The binder, an antibody Fv, covers a patch of β-strands and adjoining loops on the bacterial UPF0235 protein UY92_C0012G0017. This surface offers hydrophobic side chains and accessible backbone, bordered by charged residues.

Target sequence: MLDQKAPPVFMLRIIAIKVVPRSSRNEIVGELPDGTLKVRLTAAPVDGAANKKLIAFLSEEWGVAQSKLRIVRGEKSRNKLVEIDG

Starting design: VH: QLQLQESGPGLVKPSETLTLTCTVSGGSINIEFGEWVWIRQPPGKGLEWIGHIYGDVVPFYNPSLKSRVTVSVDTSKNQFSLKLNSVAATDTALYYCARGIQTLFGSYIDIWGQGTLVTVSS VL: QSALTQPASVSGSPGQSITISCTGTSSNVGLENFVSWYQQHPGKAPELMIYKVSTRPSGVSDRFSGSKSGNTASLTISGLQAEDEADYYCSSSTKDNLYVFGGGTKLTVL

Predicted complex (target, then binder):
């Protein structure tokens, strides 16, 4: 049985994220007016290392295994869709 | 400021395809990230979500309609559309287009069109 | 069948408070799920009254409030007025990004 105290008990399967690269720290800033989740990352915006850092960061923040998180759209874009495997 | 207007036929024959278009004004579909939603309401009955598309990227459909429904976006015309195949009398309803806001813990609809009545009759 | 259960009707007199319930499951209303409420006057499109369980959009009277406990969300209207007579719908999402609506509640102001 997975941990029941973290937000992942209910979370939409597909989440929209806007990445702000080259920030001083990794952080979920909040929602943009359109509901997109704004996330700051220390990494550069478009390489595979940045995507790995995003997945690692979200995994830690949400208590979800990295293998359950996948960028399904926008791999080379600041605007990304992330799928959470149920 | 963002406004939605449905357009399309008011009368459709059984077994034909219903096509409705929603024109977005006061903002742009590809700049206004959101869910572009179709909802219907049979006369005297409640609201039924038909489907939506997030941006122009990922469609989601009501499982009860999934085999017959397509939602699409034309960003050059700032429009999104509903196609419902093989209509029957039970598809008679007011059809609304709407803008939804996706959040981490669920979505809500903040802007509704006026609605357009579609009657399915021979 | 509606995934969210609302009473078919509720009534109250002017000046009273009334509450409309919206009951679902842990997968659509439960601890973390947001619920929204819509008001629909006859012949009109629905209008957002409450989102994120308890937030009022700009222009909605503070007589409208929302809350949630367990698998039940509630819309409370205080200081009931004739113009509040309408149909009310709750809505939420499933984890698969699907919308669900309640069956609707007709509010009558006596």
């Amino acid at each position: 049985m997975l941990d029941q105290k973290a937000p992942p008990v209910f979370m939409l399967r597909i989440i929209a994220i806007k990445v702000v690269p080259r920030s001083s720290r990794n952080e979920i800033v909040g929602e943009l007016p359109d509901g997109t989740l704004k996330v700051r990352l220390t990494a550069a915006p478009v390489d595979g290392a940045a995507n790995k850092k995003l997945i690692a960061f979200l995994s830690e923040e949400w208590g979800v295994a990295q293998s359950k998180l996948r960028i399904v759209r926008g791999e080379k874009s600041r605007n990304k869709l992330v799928e959470i495997d149920g | 400021q963002l406004q939605l207007q449905e357009s399309g036929p008011g009368l459709v024959k059984p077994s034909e395809t219903l096509t409705l278009t929603c024109t977005v004004s006061g903002g742009s579909i590809n700049i206004e990230f959101g869910e572009w939603v179709w909802i219907r309401q049979p006369p005297g009955k409640g609201l039924e979500w038909i489907g939506h598309i997030y941006g122009d990227v990922v469609p989601f459909y009501n499982p009860s309609l999934k085999s017959r429904v397509t939602v699409s976006v034309d960003t050059s015309k700032n429009q999104f559309s509903l196609k419902l195949n093989s209509v029957a009398a039970t598809d008679t309803a007011l059809y609304y287009c709407a803008r939804g806001i996706q959040t981490l813990f669920g979505s809500y609809i903040d802007i509704w069109g006026q609605g357009t009545l579609v009657t399915v009759s021979s | 069948q509606s995934a969210l259960t609302q009473p078919a009707s509720v009534s109250g007199s002017p000046g009273q408070s009334i509450t409309i319930s919206c009951t679902g499951t842990s997968s659509n209303v439960g601890l973390e799920n947001f619920v929204s409420w819509y008001q629909q006057h006859p012949g009109k499109a629905p209008e957002l009254m409450i989102y994120k369980v308890s937030t009022r959009p700009s222009g909605v009277s503070d007589r409208f409030s929302g809350s949630k406990s367990g698998n039940t969300a509630s819309l409370t209207i205080s200081g009931l007025q004739a113009e509040d007579e309408a149909d009310y719908y709750c809505s939420s999402s499933t984890k698969d990004n699907l919308y669900v609506f309640g069956g609707g509640t007709k509010l009558t102001v006596l």

All structures and binding effects here are computed rather than measured. Binder residues carry H: for the heavy chain or L: for the light chain, and target residues have no prefix. Numbering is sequential along each chain.

Round 1 places methionine in place of L:Ser27, which grazes Phe10, and tryptophan in place of L:Asn97, which rests against Leu12 and hydrogen-bonds to the backbone of Arg13 and Ile14. For this pair, predicted binding goes down, and the starting sequence remains the working design. The variant cannot be placed reliably, so its contacts are unknown. A bulky indole probably cannot reproduce the bonds of a small amide that both donates and accepts.

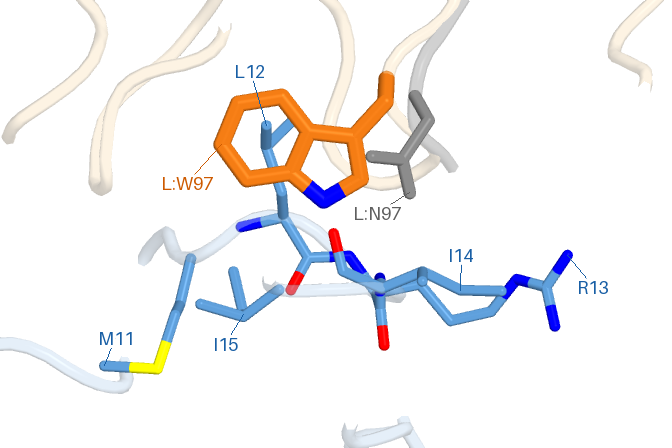
Tryptophan in place of L:Asn97 is overlaid on the earlier pose near Met11 to Ile15, with the old side chain gray, the new one orange and target residues blue. These views use one predicted model apiece and draw its polar contacts as dashes; the text follows the consensus of the predictions, so the two can differ.

Round 2 tries methionine in place of H:Tyr54, which contacts Ala16 and Leu81, and aspartate in place of both H:Ser107, which brushes Leu12, and the backbone-binding L:Asn97. As modeled, the combination appears to impair binding. No dependable complex emerges. Setting carboxylates near Leu12 may be costly, and aspartate lacks the hydrogen-bond donor of the asparagine side chain.

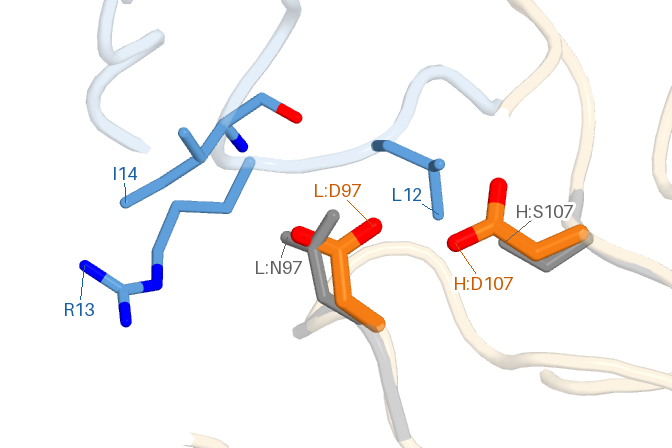
Aspartates in place of L:Asn97 and H:Ser107 are overlaid on the earlier pose beside Leu12, Arg13 and Ile14.

Round 3 has asparagine in place of H:Tyr54, isoleucine in place of H:Phe105 and tyrosine in place of L:Lys52. The original tyrosine meets Ala16 and Leu81, the phenylalanine meets Phe10, and the lysine forms a salt bridge with Glu31. Set against the working design, the variant is predicted to be the inferior binder. Its position is uncertain, but lost hydrophobic cover and a lost charge pair could each contribute.

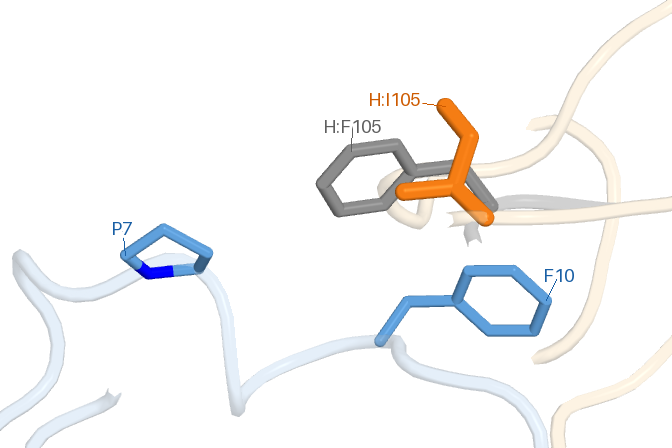
Isoleucine in place of H:Phe105 is overlaid on the earlier pose with Pro7 and Phe10.

Round 4 introduces tyrosine in place of H:Phe33, which lies against Asp34 and Asn79, and aspartate in place of H:Val57, which lies against Arg73 and Leu81. It also has isoleucine in place of the backbone-binding L:Asn97. Once these substitutions are made, the modeled interaction is undermined, and no new contacts can be trusted. Isoleucine cannot make the amide's hydrogen bonds, and aspartate may suit Leu81 poorly despite the nearby arginine.

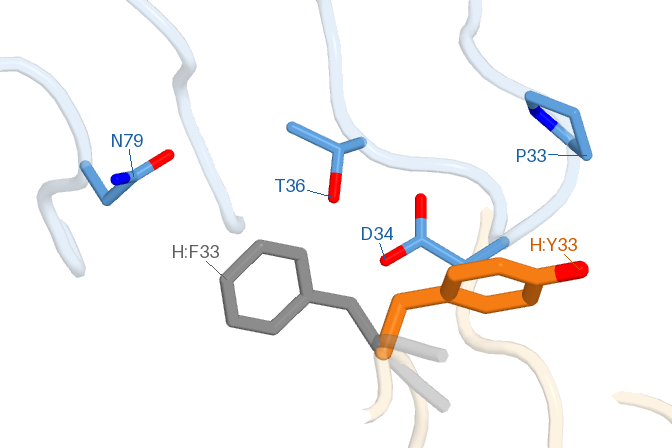
Tyrosine in place of H:Phe33 is shown with Pro33, Asp34, Thr36 and Asn79.

Round 5 puts methionine in place of H:Phe33, arginine in place of H:Tyr54 and serine in place of H:Phe60. The first of these rings touches Asp34 and Asn79, the second Ala16 and Leu81, and the third Ile14. The predicted outcome for engagement of the target is a loss. The binding geometry is unresolved, though polar side chains plausibly make poor partners for the hydrophobic face of the strands.

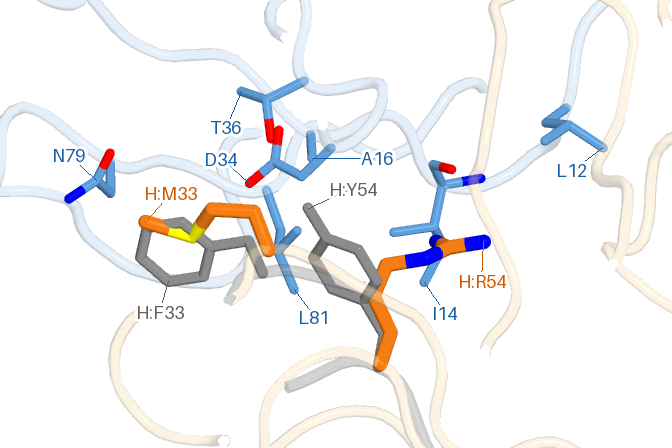
Methionine in place of H:Phe33 and arginine in place of H:Tyr54 are overlaid on the earlier pose near Ala16, Asp34, Asn79 and Leu81.

Round 6 tests phenylalanine in place of H:Ile109 and aspartate in place of L:Asn28, neither of which contacts the target consistently. The prediction is that the binder probably holds just as tightly, and the working design is kept. Both new residues also stay clear of the target. Elsewhere, H:Leu104 exchanges Met11 for Leu37, while H:Phe105 and L:Asn33 release Phe10, suggesting that contact with Phe10 matters little.

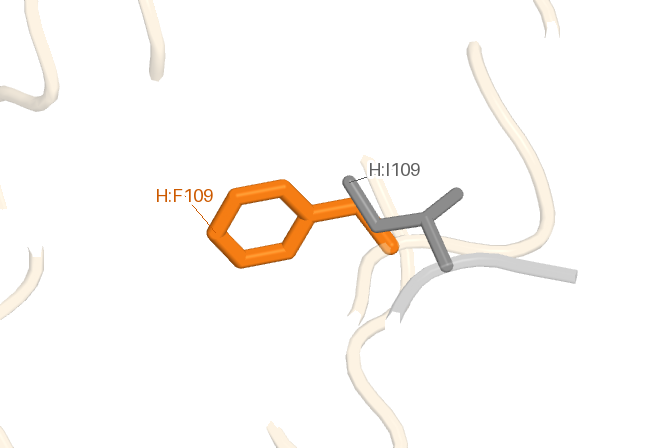
Phenylalanine in place of H:Ile109 is shown with no target residue near enough to draw.

Round 7 combines glutamine in place of H:Phe60, leucine in place of H:Gly106 and asparagine in place of L:Asp96. The phenylalanine covers Ile14, the glycine skims Phe10 and Leu12, and the aspartate has no lasting contact. Here computed binding goes down, with no well-defined complex. Glutamine may cover Ile14 less well, and leucine may crowd or reshape the third heavy-chain loop.

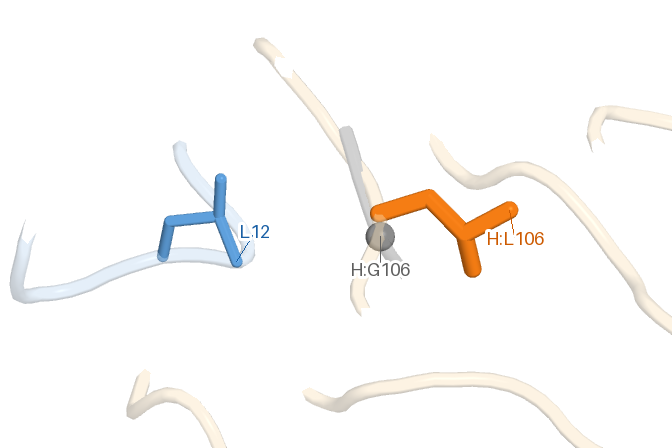
Leucine in place of H:Gly106 is shown beside Leu12.

Round 8 uses threonine in place of H:Phe33, next to Asp34 and Asn79, and aspartate in place of L:Asn33, next to Phe10. When this pair is modeled, it appears to impair binding. The variant settles into no credible arrangement. Threonine may fill too little of the space the ring leaves, but the two effects cannot be separated.

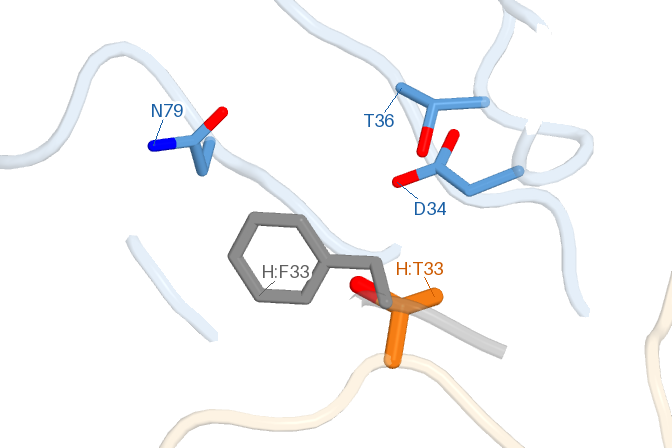
Threonine in place of H:Phe33 is shown with Asp34, Thr36 and Asn79.

Round 9 brings glutamate in place of H:Val57, methionine in place of H:Leu104 and isoleucine in place of the backbone-binding L:Asn97. The valine touches Arg73 and Leu81, while the leucine touches Met11 and Ile15 and shares a backbone hydrogen bond with Leu12. Compared with the working design, predicted binding is inferior, and new contacts cannot be assigned. Every variant that replaces L:Asn97 fares worse, which suggests that its amide matters in this pose, although it is never changed alone.

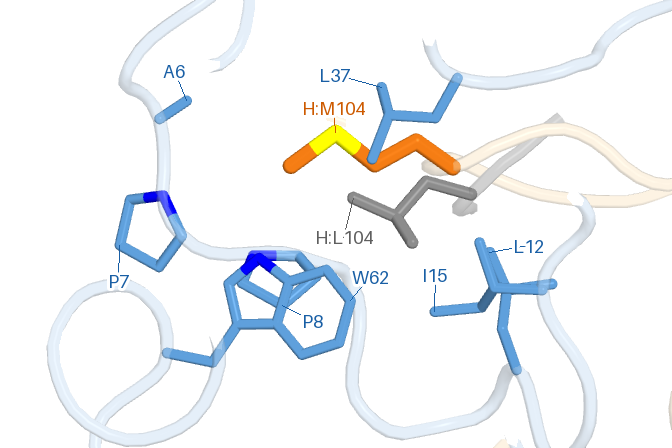
Methionine in place of H:Leu104 is shown among Pro7, Leu12, Ile15, Leu37 and Trp62.

Round 10 sets glutamate in place of H:Val58, which leans on Ile14, and alanine in place of L:Lys52, the partner of Glu31. With both made, the computed interaction is weakened. The placement is too doubtful to interpret, but a charge beside Ile14 and removal of the salt bridge are both plausible costs.

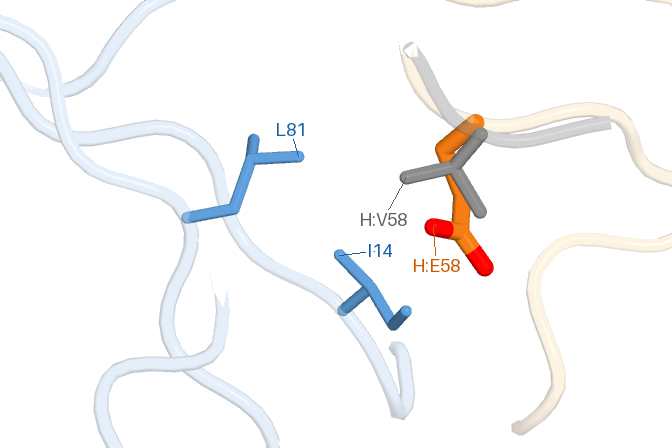
Glutamate in place of H:Val58 is overlaid on the earlier pose with Ile14 and Leu81.

Round 11 tries aspartate in place of H:Glu32, which has no persistent contact, and isoleucine in place of H:Phe33, which touches Asp34 and Asn79. The predicted outcome for engagement is an improvement, and both substitutions enter the working design. H:Asp32 remains free of the target, and H:Ile33 keeps only the contact with Asp34. H:Leu104 moves from Met11 to Pro7 and Glu31, L:Asp96 gains a backbone hydrogen bond with Met11, and H:Phe105 and L:Asn33 leave Phe10. The local contacts do not explain the gain. A compact hydrophobic residue may let the loops seat better, but neither substitution can take sole credit.

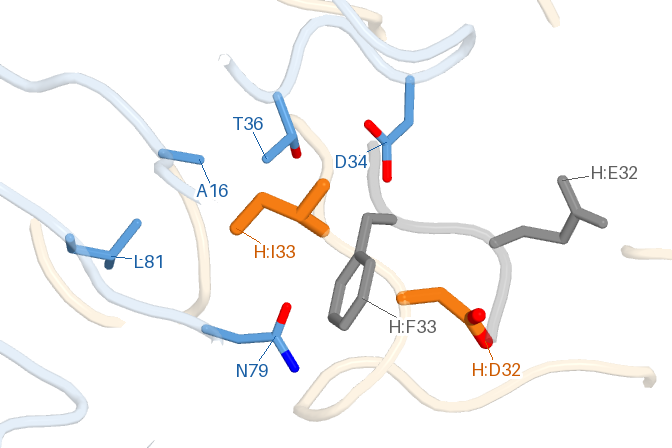
Isoleucine in place of H:Phe33 and aspartate in place of H:Glu32 are shown with Ala16, Asp34, Thr36, Asn79 and Leu81.

Round 12 has alanine in place of H:Asp56, isoleucine in place of H:Val57 and phenylalanine in place of H:Gln102. The aspartate forms a salt bridge with Arg73, the valine meets Arg73 and Leu81, and the glutamine touches Leu12 while hydrogen-bonding to the Ile14 backbone. These substitutions are expected to leave the binder holding far less tightly, and they are dropped. No reliable structure results, but the new side chains can supply neither the salt bridge nor the hydrogen bond, a likely source of the loss.

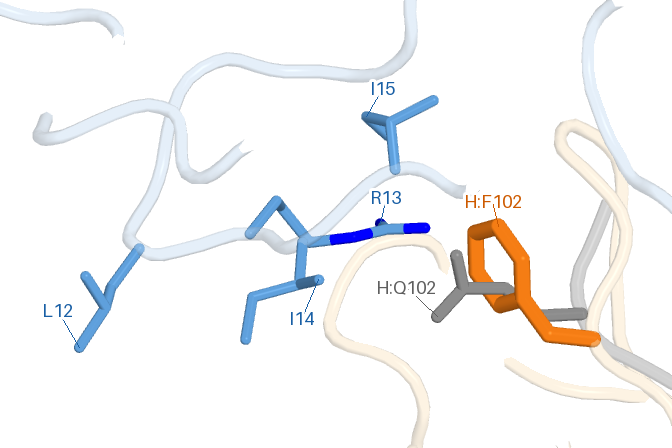
Phenylalanine in place of H:Gln102 is shown along Leu12, Arg13, Ile14 and Ile15.

Round 13 introduces alanine in place of H:Tyr108, which just reaches Pro33, and tyrosine in place of L:Glu32, which has no regular partner on the target. For this pair, predicted binding goes down sharply, and the complex is poorly defined. Such sparse original contacts do not account for the result. The lost ring may support the shape of its loop, or the added ring may crowd the target's N-terminal segment.

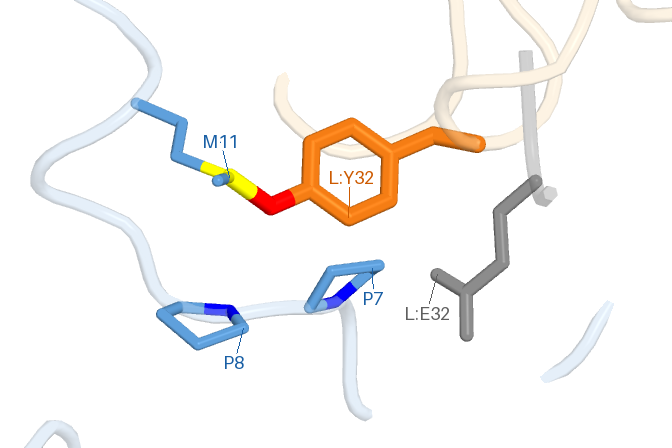
Tyrosine in place of L:Glu32 is shown with Pro7, Pro8 and Met11.

Round 14 puts glutamate in place of H:Ile29, lysine in place of H:Ile101 and aspartate in place of L:Asn33. Beforehand, H:Ile29 makes no stable contact, H:Ile101 rests on Asp34, and L:Asn33 grazes Met11. As modeled, the combination appears to enhance binding greatly, and it becomes the working design.

The binder shifts on the target. H:Lys101 lies against Asp34 and hydrogen-bonds to the Pro33 backbone, while H:Asp32 now engages Arg73 through a salt bridge and a backbone hydrogen bond. H:Glu29 touches Asp34 despite their like charges, and L:Asp33 has no consistent contact. H:Ile33 gives up Asp34, H:Val57 gives up Leu81, and H:Gln102 gives up Leu12. A lysine on this acidic loop and the new pairing with Arg73 plausibly outweigh those costs, though no substitution is isolated. L:Asp33 also appears in round 8, so its effect there may reflect the accompanying threonine or the different background.

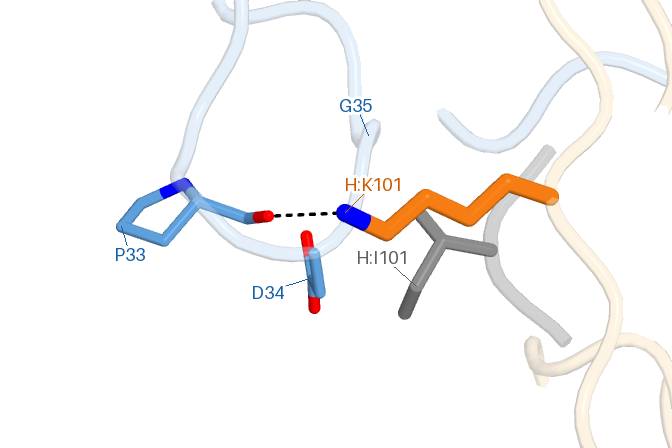
Lysine in place of H:Ile101 is shown with Pro33, Asp34 and Gly35.

Round 15 tests arginine in place of both H:Phe105 and L:Ser93, with serine in place of L:Thr94. The phenylalanine now lies along Asp3 and Lys5 to Pro8, and both light-chain residues brush Met11. Set against the working design, predicted binding is indistinguishable, and the variant is not adopted. H:Arg105 makes no lasting contact, L:Arg93 settles against Met11, and L:Ser94 still only brushes it. L:Glu32 trades Pro8 for a salt bridge with Arg13, which L:Phe34 releases. Either the gains offset the losses, or the ring's hold on the N-terminal loop is worth little.

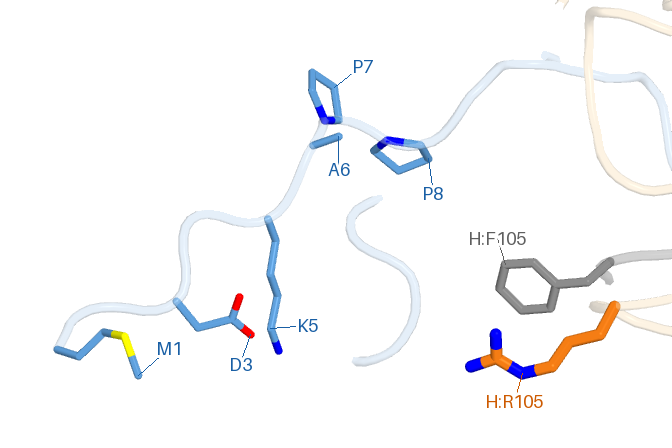
Arginine in place of H:Phe105 is shown with Met1, Asp3 and Lys5 to Pro8.

Round 16 uses isoleucine in place of H:Phe60, which covers Leu12 and Ile14, and valine in place of H:Thr103, which lightly touches Arg13, Ile15 and Glu31. Once these are made, the predicted interaction is severely undermined. The pose moves, leaving H:Ile60 only skimming Arg13 and H:Val103 against Glu31. H:Val57 gains Val72, H:Gln102 switches from Arg13 to Leu12, and H:Glu29 leaves Asp34. H:Leu104 loses Trp62 and gains a backbone hydrogen bond to Glu31. Isoleucine may lack the ring's reach, and valine puts a nonpolar group beside a carboxylate, so either could be responsible.

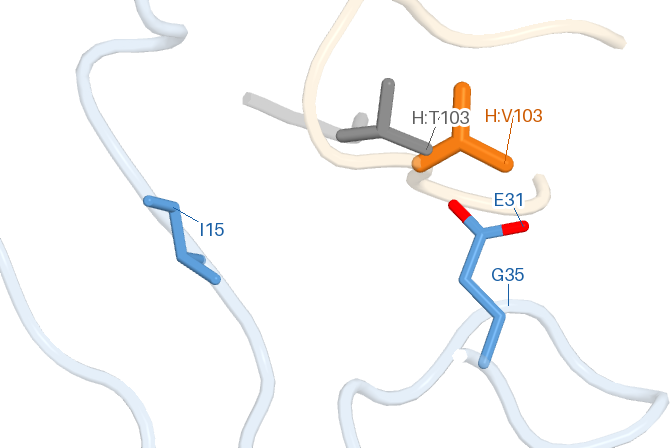
Valine in place of H:Thr103 is shown with Ile15, Glu31 and Gly35.

The best design overall comes from round 14, carrying H:Asp32 and H:Ile33 from round 11 together with H:Glu29, H:Lys101 and L:Asp33. It is predicted to bind far better than the start, with moderate confidence in the modeled interface.

Final design: VH: QLQLQESGPGLVKPSETLTLTCTVSGGSENIDIGEWVWIRQPPGKGLEWIGHIYGDVVPFYNPSLKSRVTVSVDTSKNQFSLKLNSVAATDTALYYCARGKQTLFGSYIDIWGQGTLVTVSS VL: QSALTQPASVSGSPGQSITISCTGTSSNVGLEDFVSWYQQHPGKAPELMIYKVSTRPSGVSDRFSGSKSGNTASLTISGLQAEDEADYYCSSSTKDNLYVFGGGTKLTVL

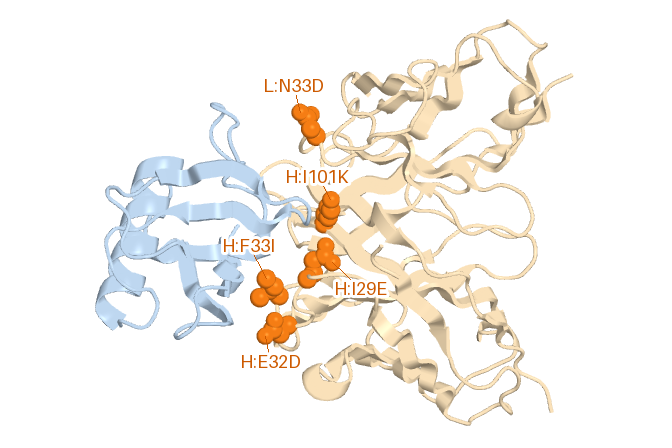
The whole final complex is shown with the target pale blue, the binder pale orange and side chains that differ from the start as orange spheres.

The predictions favor hydrophobic cover of the target's strands, with H:Tyr54, H:Val58 and H:Phe60 around Ile14, H:Ile33 against Asn79 and Leu81, and H:Leu104 among Pro7, Ile15 and Trp62. They also favor hydrogen bonds to the target's backbone, from H:Gln102 to Ile14 and from the main chain of L:Lys95 to Leu12. At the rim, the preferred design sets acidic H:Asp32 and H:Asp56 against Arg73 and basic H:Lys101 against Pro33 and Asp34. Contact between H:Phe105 and the N-terminal loop appears more negotiable.

Because the substitutions come in groups, the cautions are inferences. The predictions disfavor variants that remove the rings of H:Tyr54, H:Phe60 or H:Tyr108, place acids at H:Val57 or H:Val58, or give up the charge of L:Lys52 or the amides of H:Gln102 and L:Asn97, although the evidence for those light-chain positions comes only from the starting pose.